Student: The starting design is a 75-residue minibinder: QMSPEEFVEMAMDELGLDTSSPARRARYMRAGMRALEEIEREGRPVSRKEMENRVEDALIAIDDADDAEDEAAAQ

Its target is a uracil-DNA glycosylase-like domain-containing protein from Gammaproteobacteria: MVGVGGSNPLVPTRFRRRACRSNYCDKPFFVFASPVSQSVEYAFLKHEYGCMHNADYLGATSPTLILYLPHRPNEMTLDVAALLAANSNHWRKIVTLLAKVACPVESDWRHFRDEVLFRETALCFMPELVQAPCWHWIGGKENLSRFTSLQHNAQHLQAVPGVAIDPQKRLLLTPYPDYRQLSNALVERVRGSLEELRFYHRNDV

The predicted pose of the binder on its target:
Amino acid sequence: MVGVGGSNPLVPTRFRRRACRSNYCDKPFFVFASPVSQSVEYAFLKHEYGCMHNADYLGATSPTLILYLPHRPNEMTLDVAALLAANSNHWRKIVTLLAKVACPVESDWRHFRDEVLFRETALCFMPELVQAPCWHWIGGKENLSRFTSLQHNAQHLQAVPGVAIDPQKRLLLTPYPDYRQLSNALVERVRGSLEELRFYHRNDV
Amino acid sequence: QMSPEEFVEMAMDELGLDTSSPARRARYMRAGMRALEEIEREGRPVSRKEMENRVEDALIAIDDADDAEDEAAAQ
């Protein structure tokens, strides 16, 4: 029986955890909500991706926009390509629509989705608004009903049933993100409203 | 000068569809091409925006069918 000789190699992380501020989930002041957990920390467990089974949050620690969804993806990770490879096409639609809405330059949403998404936006799986100075997007009527303590004054966009905005709370309510319910035309309407509310005129750097 | 196939490919890319599977890409292409053929058969002027919307709708229908199959398989 051969004993373990000294400290065996820790799994080296490539550069993803050593990258400066590119890994926003490393910061201990990550938004959180779980009462029994070190909820902020499991989203920040950089060495193991442990944030995925204990985390209710995926993405930037200081986001411009948080998309709230009722279900977590498989294998939560800040690497969008890896996230999509581990999940169904449903998740490709979610990250694509998040990028189309959040990207400051409309025509750049593909680059934003693939390279920037979780440095500037986040997903949250808790039915409670994160305390952060950002916009909050709740996708889905059933998901909205989970927010039992949420009070808001969201007003529907003209001629667009199912999309409502509360500027005071920086709250966006839409159907669940899929291409049929959130068409490119509807995304254009959402972007127009956010533009008027100066969402895209922020310095994110 | 954009060919019909290039137009459908652009629509796939604009929607952000997953075209890494050759079989799935082929299904999207067939659906988009059928939409363009239907537009041509109607014989009336169609704006670029209407053409885009109709191709997009055809592609979304394929994507919805794929999602339904994935959901059924997961159950």
């Amino acid at each position: 029986m051969v004993g373990v000789g000294g400290s065996n190699p820790l799994v080296p992380t490539r550069f993803r955890r050593r990258a400066c501020r590119s890994n926003y989930c490393d910061k201990p002041f990550f938004v959180f909500a779980s009462p029994v957990s070190q909820s902020v920390e499991y989203a920040f467990l950089k060495h193991e991706y442990g944030c995925m089974h204990n985390a209710d949050y995926l993405g930037a620690t200081s986001p411009t926009l948080i998309l709230y969804l009722p279900h977590r993806p498989n294998e939560m990770t800040l690497d969008v390509a890896a996230l999509l490879a581990a999940n169904s096409n449903h998740w490709r639609k979610i990250v694509t629509l998040l990028a189309k809405v959040a990207c400051p330059v409309e025509s750049d949403w593909r680059h934003f989705r693939d390279e920037v998404l979780f440095r500037e936006t986040a997903l949250c799986f808790m039915p409670e608004l994160v305390q952060a100075p950002c916009w909050h997007w709740i996708g889905g009527k059933e998901n909205l009903s989970r927010f039992t303590s949420l009070q808001h004054n969201a007003q529907h966009l003209q001629a667009v049933p199912g999309v409502a905005i509360d500027p005071q709370k920086r709250l966006l309510l839409t159907p669940y993100p899929d291409y049929r319910q959130l068409s490119n035309a509807l995304v254009e309407r959402v972007r127009g409203s956010l533009e008027e509310l100066r969402f895209y005129h922020r310095n994110d750097v | 000068q954009m060919s019909p196939e290039e137009f459908v490919e652009m629509a796939m890319d604009e929607l952000g569809l997953d075209t890494s599977s050759p079989a799935r890409r082929a299904r999207y292409m067939r659906a988009g091409m059928r939409a363009l053929e239907e537009i041509e058969r109607e014989g009336r002027p169609v704006s670029r925006k209407e053409m885009e919307n109709r191709v997009e709708d055809a592609l979304i229908a394929i994507d919805d069918a794929d999602d339904a199959e994935d959901e059924a398989a997961a159950q």

How does the binder sit?

Tutor: All structures and binding effects here come from computation, not measurement. The binder's first helix and following loop meet target R92, K100, R110 and Y179. On its third helix, I60 rests against target Y179 and R180, while D63, D64 and D67 form salt bridges with target K93 or R180. Binder K49 and E56 reach target E188 and N184, respectively.

Student: Call the best design so far the template. With G to D at position 16, does the binder become less sticky?

Tutor: No, it is predicted to become stickier. This loop glycine offers only a backbone hydrogen bond to target R92. Aspartate keeps that and adds salt bridges to target R92, R110 and R113, a positive cluster that plausibly welcomes an acid. This becomes the template.

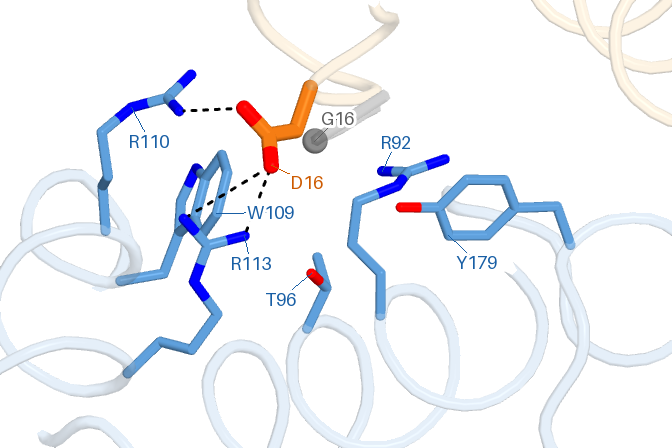
G to D at position 16, old side chain gray and new orange, with target residues including R92, R110 and R113 in blue. These views use one predicted model apiece and draw its polar contacts as dashes; the text goes by what most predictions agree on, which may be fewer bonds.

Student: Is L to I at position 15 likely to make it stickier?

Tutor: No, likely less sticky. Both side chains lie against target Y179, but the backbone hydrogen bond to target R92 disappears. Isoleucine branches next to the backbone, which may suit this helix end poorly.

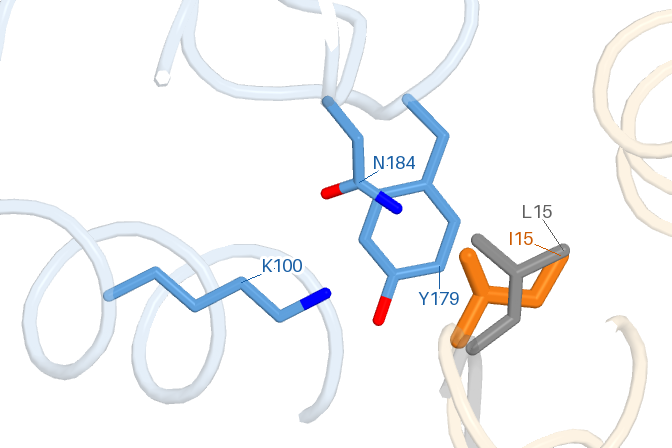
L to I at position 15, with target K100, Y179 and N184.

Student: Is E to D at position 71 likely to gain or lose affinity?

Tutor: Likely to gain a great deal. Glutamate, late in the third helix, has no steady partner. Aspartate hydrogen-bonds to target H90, and binder D67 also settles against that histidine. The charge is unchanged, so the shorter reach probably matters. The template takes this swap.

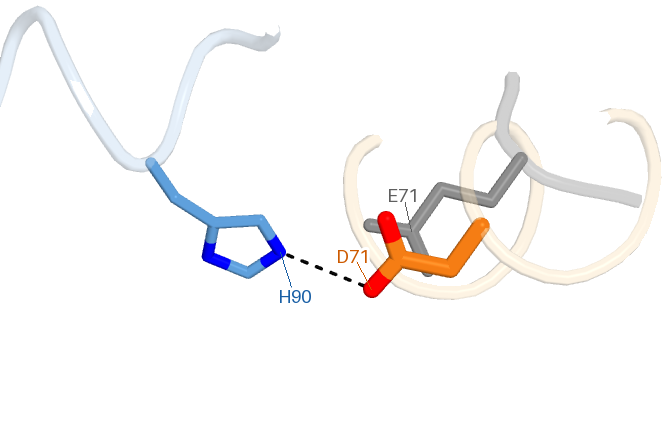
E to D at position 71, with target H90.

Student: Gain, loss or no change from L to F at position 15?

Tutor: A predicted loss. Phenylalanine keeps leucine's contacts with target R92 and Y179 and also touches target N184, so the contacts don't explain the drop.

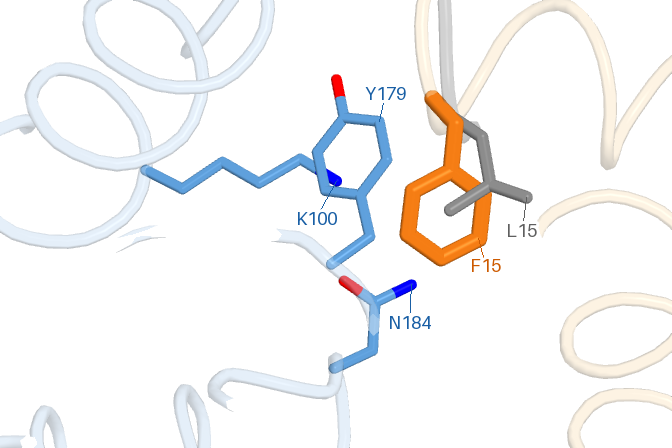
L to F at position 15, with target K100, Y179 and N184.

Student: Tighter or looser after D to G at position 16?

Tutor: Neither, really, in the prediction. This position's salt bridges vanish, but binder E14 pairs with target R110 instead of K100, and binder L17 and D18 lean on target Y179 and R92. Those adjustments may compensate. The template keeps aspartate, though its advantage seems to depend on the surrounding sequence.

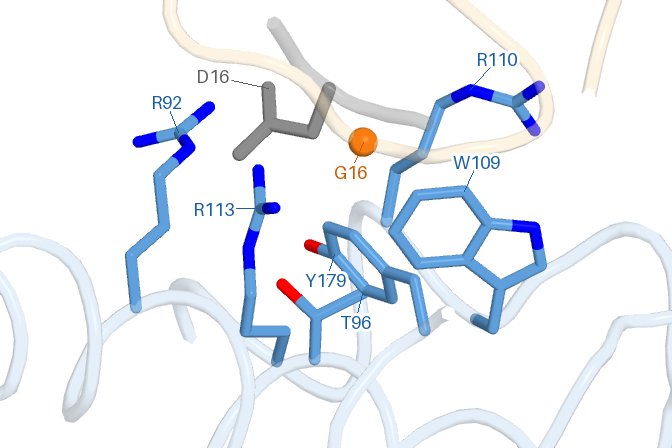
D to G at position 16, with target R92, R110 and R113.

Student: With L to I at position 15 on the current template, does the binder become less sticky?

Tutor: Yes, it is modelled as far less sticky. This time the contacts with target R92 and Y179 survive, while target W109 trades binder D16 for E14. That reshuffle doesn't clearly explain so large a loss.

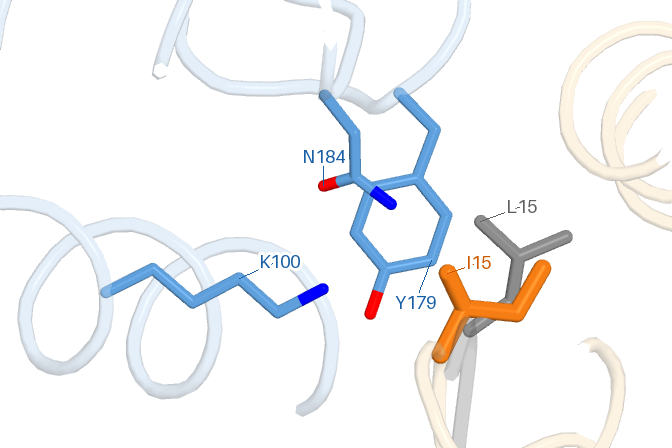
L to I at position 15, with target K100, Y179 and N184.

Student: Is D to L at position 67 likely to make it stickier?

Tutor: No, likely far less sticky. Aspartate hydrogen-bonds to target N89, touches target H90 and pairs with target K93. Leucine's side chain can supply neither polar bond, which may be why the binder has no reliable placement.

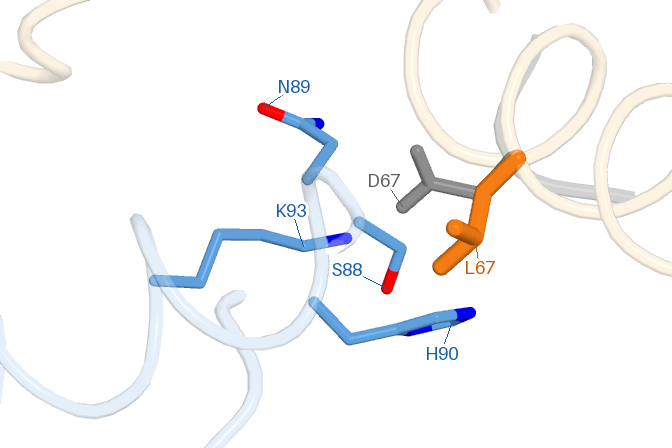
D to L at position 67, overlaid on the earlier pose, with target N89, H90 and K93.

Student: Should D to H at position 71 gain or lose affinity?

Tutor: It is likely to lose heavily. Histidine finds no steady partner, the hydrogen bond to target H90 goes, and binder D67 no longer nestles against target N89 and H90. A short acid seems to secure this end of the helix.

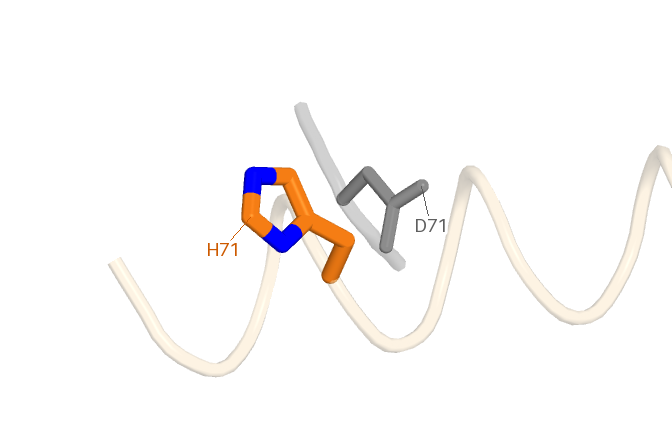
D to H at position 71, with the old binder overlaid on the new pose.

Student: Gain, loss or no change from D to A at position 16?

Tutor: A computed loss. Alanine touches target T96 and W109, but the bonds to the arginines go and the binder shifts. Since glycine manages without charge, lost salt bridges can't be the whole story. Perhaps the loop needs a backbone shape that glycine and aspartate adopt more easily.

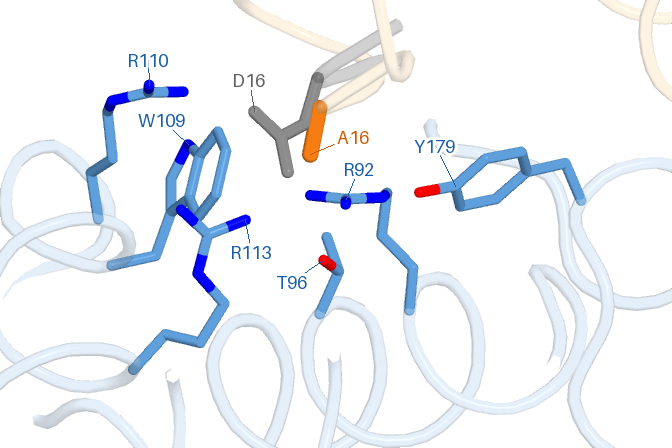
D to A at position 16, with target R92, T96 and W109.

Student: Tighter or looser after D to Q at position 16?

Tutor: Much looser, by prediction. Aspartate's hold on the target arginines gives way to an uncertain placement. Glutamine is longer and neutral, so polarity alone seems insufficient.

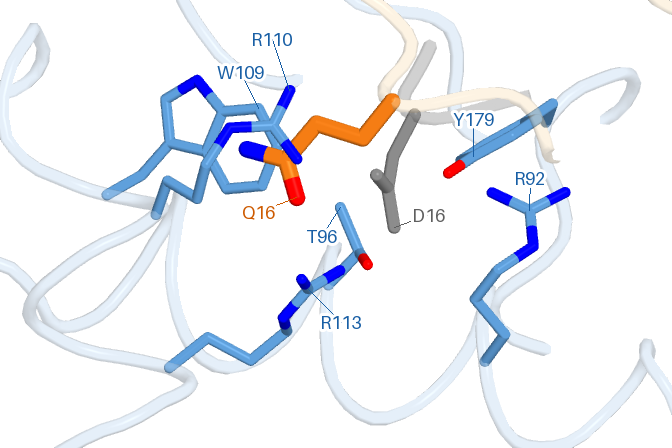
D to Q at position 16, overlaid on the earlier pose, with target R92, R110 and R113.

Student: With D to T at position 63, does the binder become less sticky?

Tutor: Yes, it is expected to be far less sticky. Aspartate bridges target R92 and K93 and hydrogen-bonds to target N89, whereas uncharged threonine only grazes K93. Binder L15 and D16 also lose their backbone bonds to R92, suggesting that D63 holds this arginine in place for them.

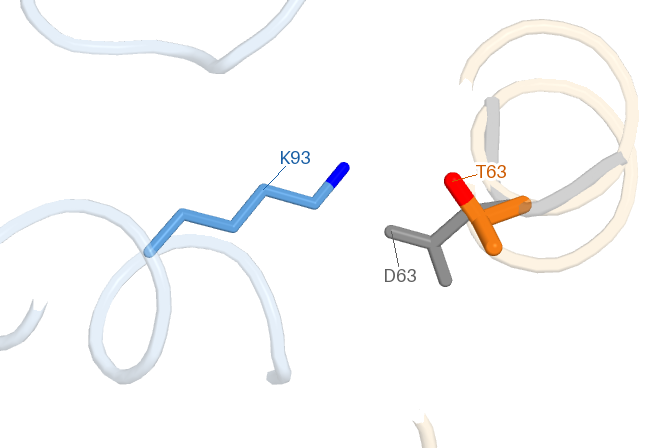
D to T at position 63, the old binder overlaid on the new pose, with target K93.

Student: Is D to W at position 63 likely to make it stickier?

Tutor: No, likely much less sticky. No convincing complex emerges. A bulky neutral ring probably cannot replace a small acid beside target R92 and K93.

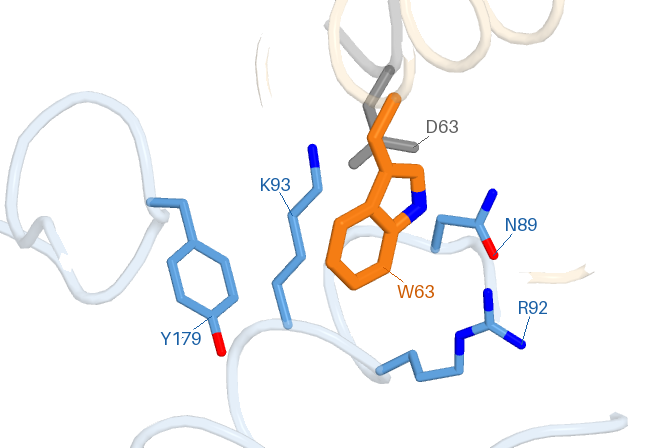
D to W at position 63, with target N89, R92 and K93.

Student: This round has L to K at position 17. Does it gain or lose affinity?

Tutor: It is likely to lose a lot. Leucine only brushes target R92, yet the lysine variant has no dependable pose. Contacts explain little here; added positive charge may repel the arginine, or leucine may support the binder's own loop.

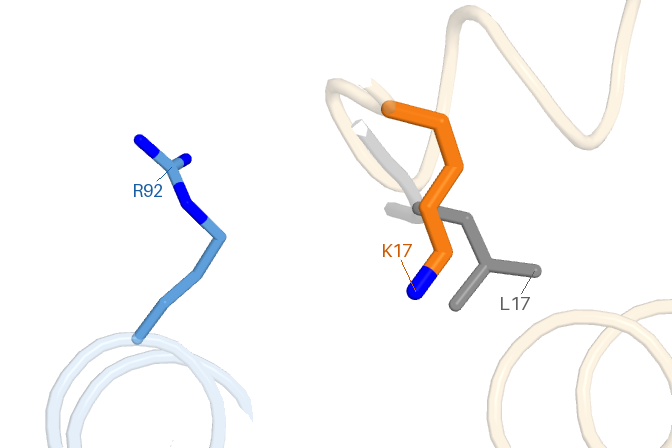
L to K at position 17, with target R92.

Student: Gain, loss or no change from D to G at position 67?

Tutor: A large predicted loss. Glycine removes the side chain that engages target N89, H90 and K93, and the placement becomes uncertain. With leucine also faring badly, aspartate's polar bonds look important.

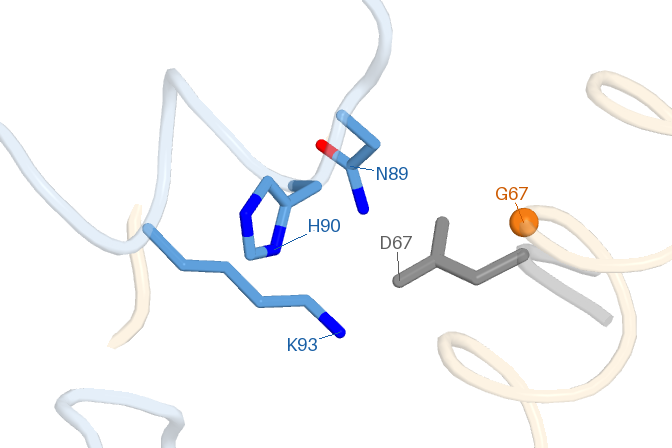
D to G at position 67, with target N89, H90 and K93.

Student: Tighter or looser after I to M at position 60?

Tutor: Far looser, as modelled. Isoleucine sits against target Y179 and R180, while methionine yields no trustworthy arrangement. Both are hydrophobic, so the compact, branched shape probably counts.

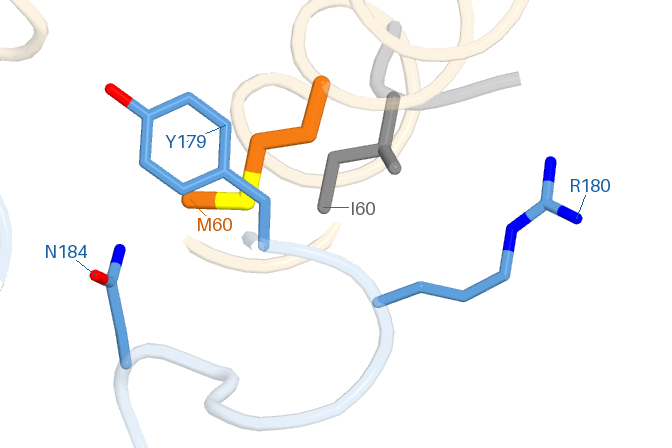
I to M at position 60, with target Y179, R180 and N184.

Student: With D to W at position 16, does the binder become less sticky?

Tutor: Yes, far less, the prediction says. The binder finds no clear seat. Tryptophan cannot form aspartate's salt bridges and may crowd the loop against the target arginines.

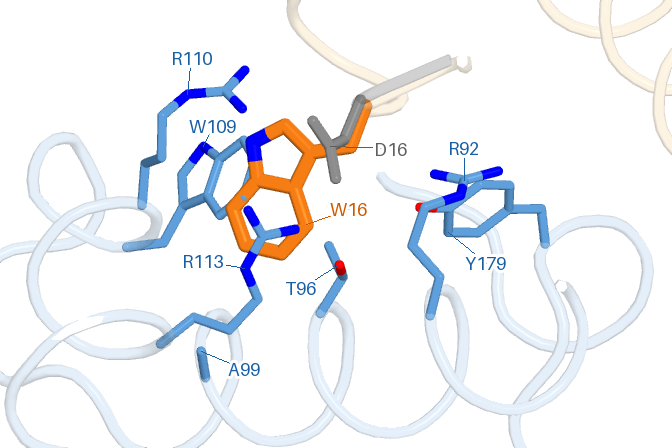
D to W at position 16, overlaid on the earlier pose, with target R92, W109, R110 and R113.

Student: Is D to L at position 64 likely to make it stickier?

Tutor: No, likely far less sticky. Leucine touches target R180 but gives up salt bridges to it and to target K93, and binder L15 and D16 lose their backbone bonds to target R92. Nonpolar contact seems a poor substitute for charge pairing here.

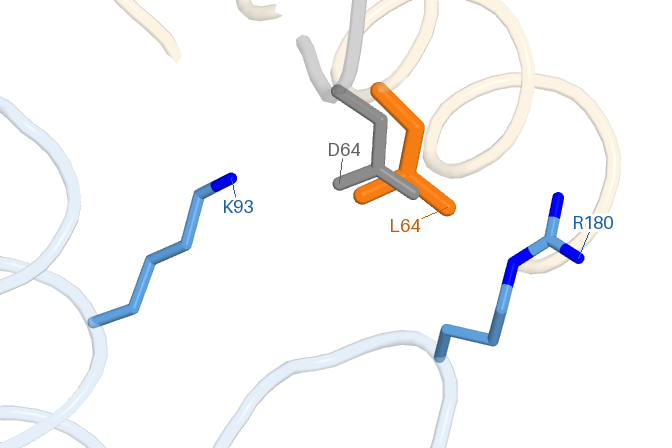
D to L at position 64, with target K93 and R180.

Student: Is E to S at position 14 likely to gain or lose affinity?

Tutor: Likely to gain. Glutamate pairs with target K100 but lies near the target's negative E106. Serine gives up that salt bridge, keeps the backbone bond to K100 and hydrogen-bonds to target N184, which binder E56 now also presses against. Less repulsion and the new bond may both help. The swap joins the template.

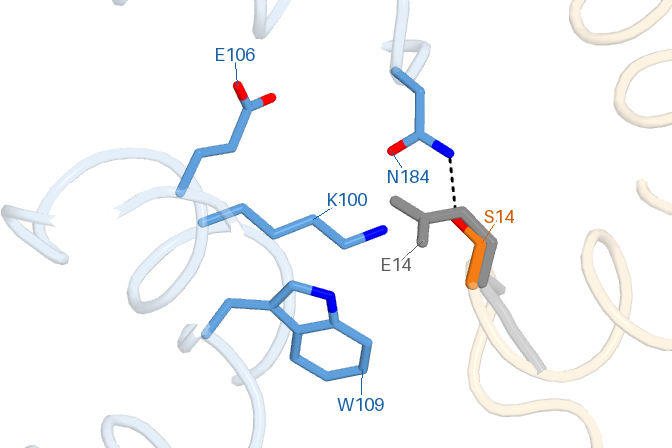
E to S at position 14, with target K100, E106 and N184.

Student: Which design comes out best?

Tutor: The one carrying E to S at position 14, G to D at position 16 and E to D at position 71, predicted to bind far better than the start: QMSPEEFVEMAMDSLDLDTSSPARRARYMRAGMRALEEIEREGRPVSRKEMENRVEDALIAIDDADDAEDDAAAQ

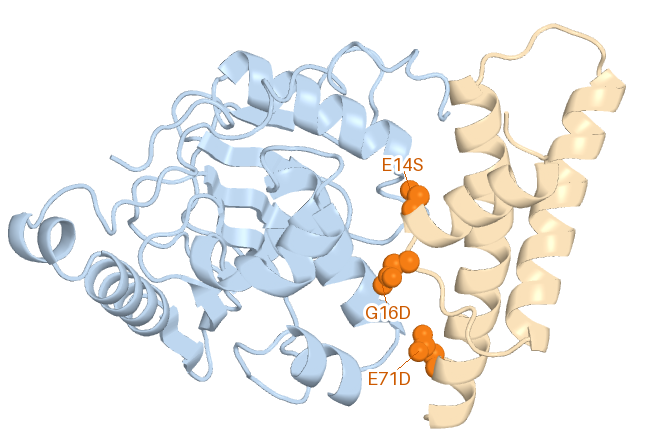
The final complex, target pale blue and binder pale orange, with side chains that differ from the start as orange spheres.

Student: What does this target want from a binder?

Tutor: The predictions favor short acids along the binder's third helix: D63, D64 and D67 facing target N89, R92, K93 and R180, and D71 at target H90. Against target Y179 they prefer particular hydrophobic shapes, the binder's L15 and I60. Binder position 16 suits aspartate, with glycine tolerated, and position 14 does better with small, neutral serine than with glutamate. They disfavor replacing those third-helix aspartates, reshaping the two hydrophobic side chains, putting alanine or larger neutral residues at 16, and placing lysine at 17 near the target's arginines.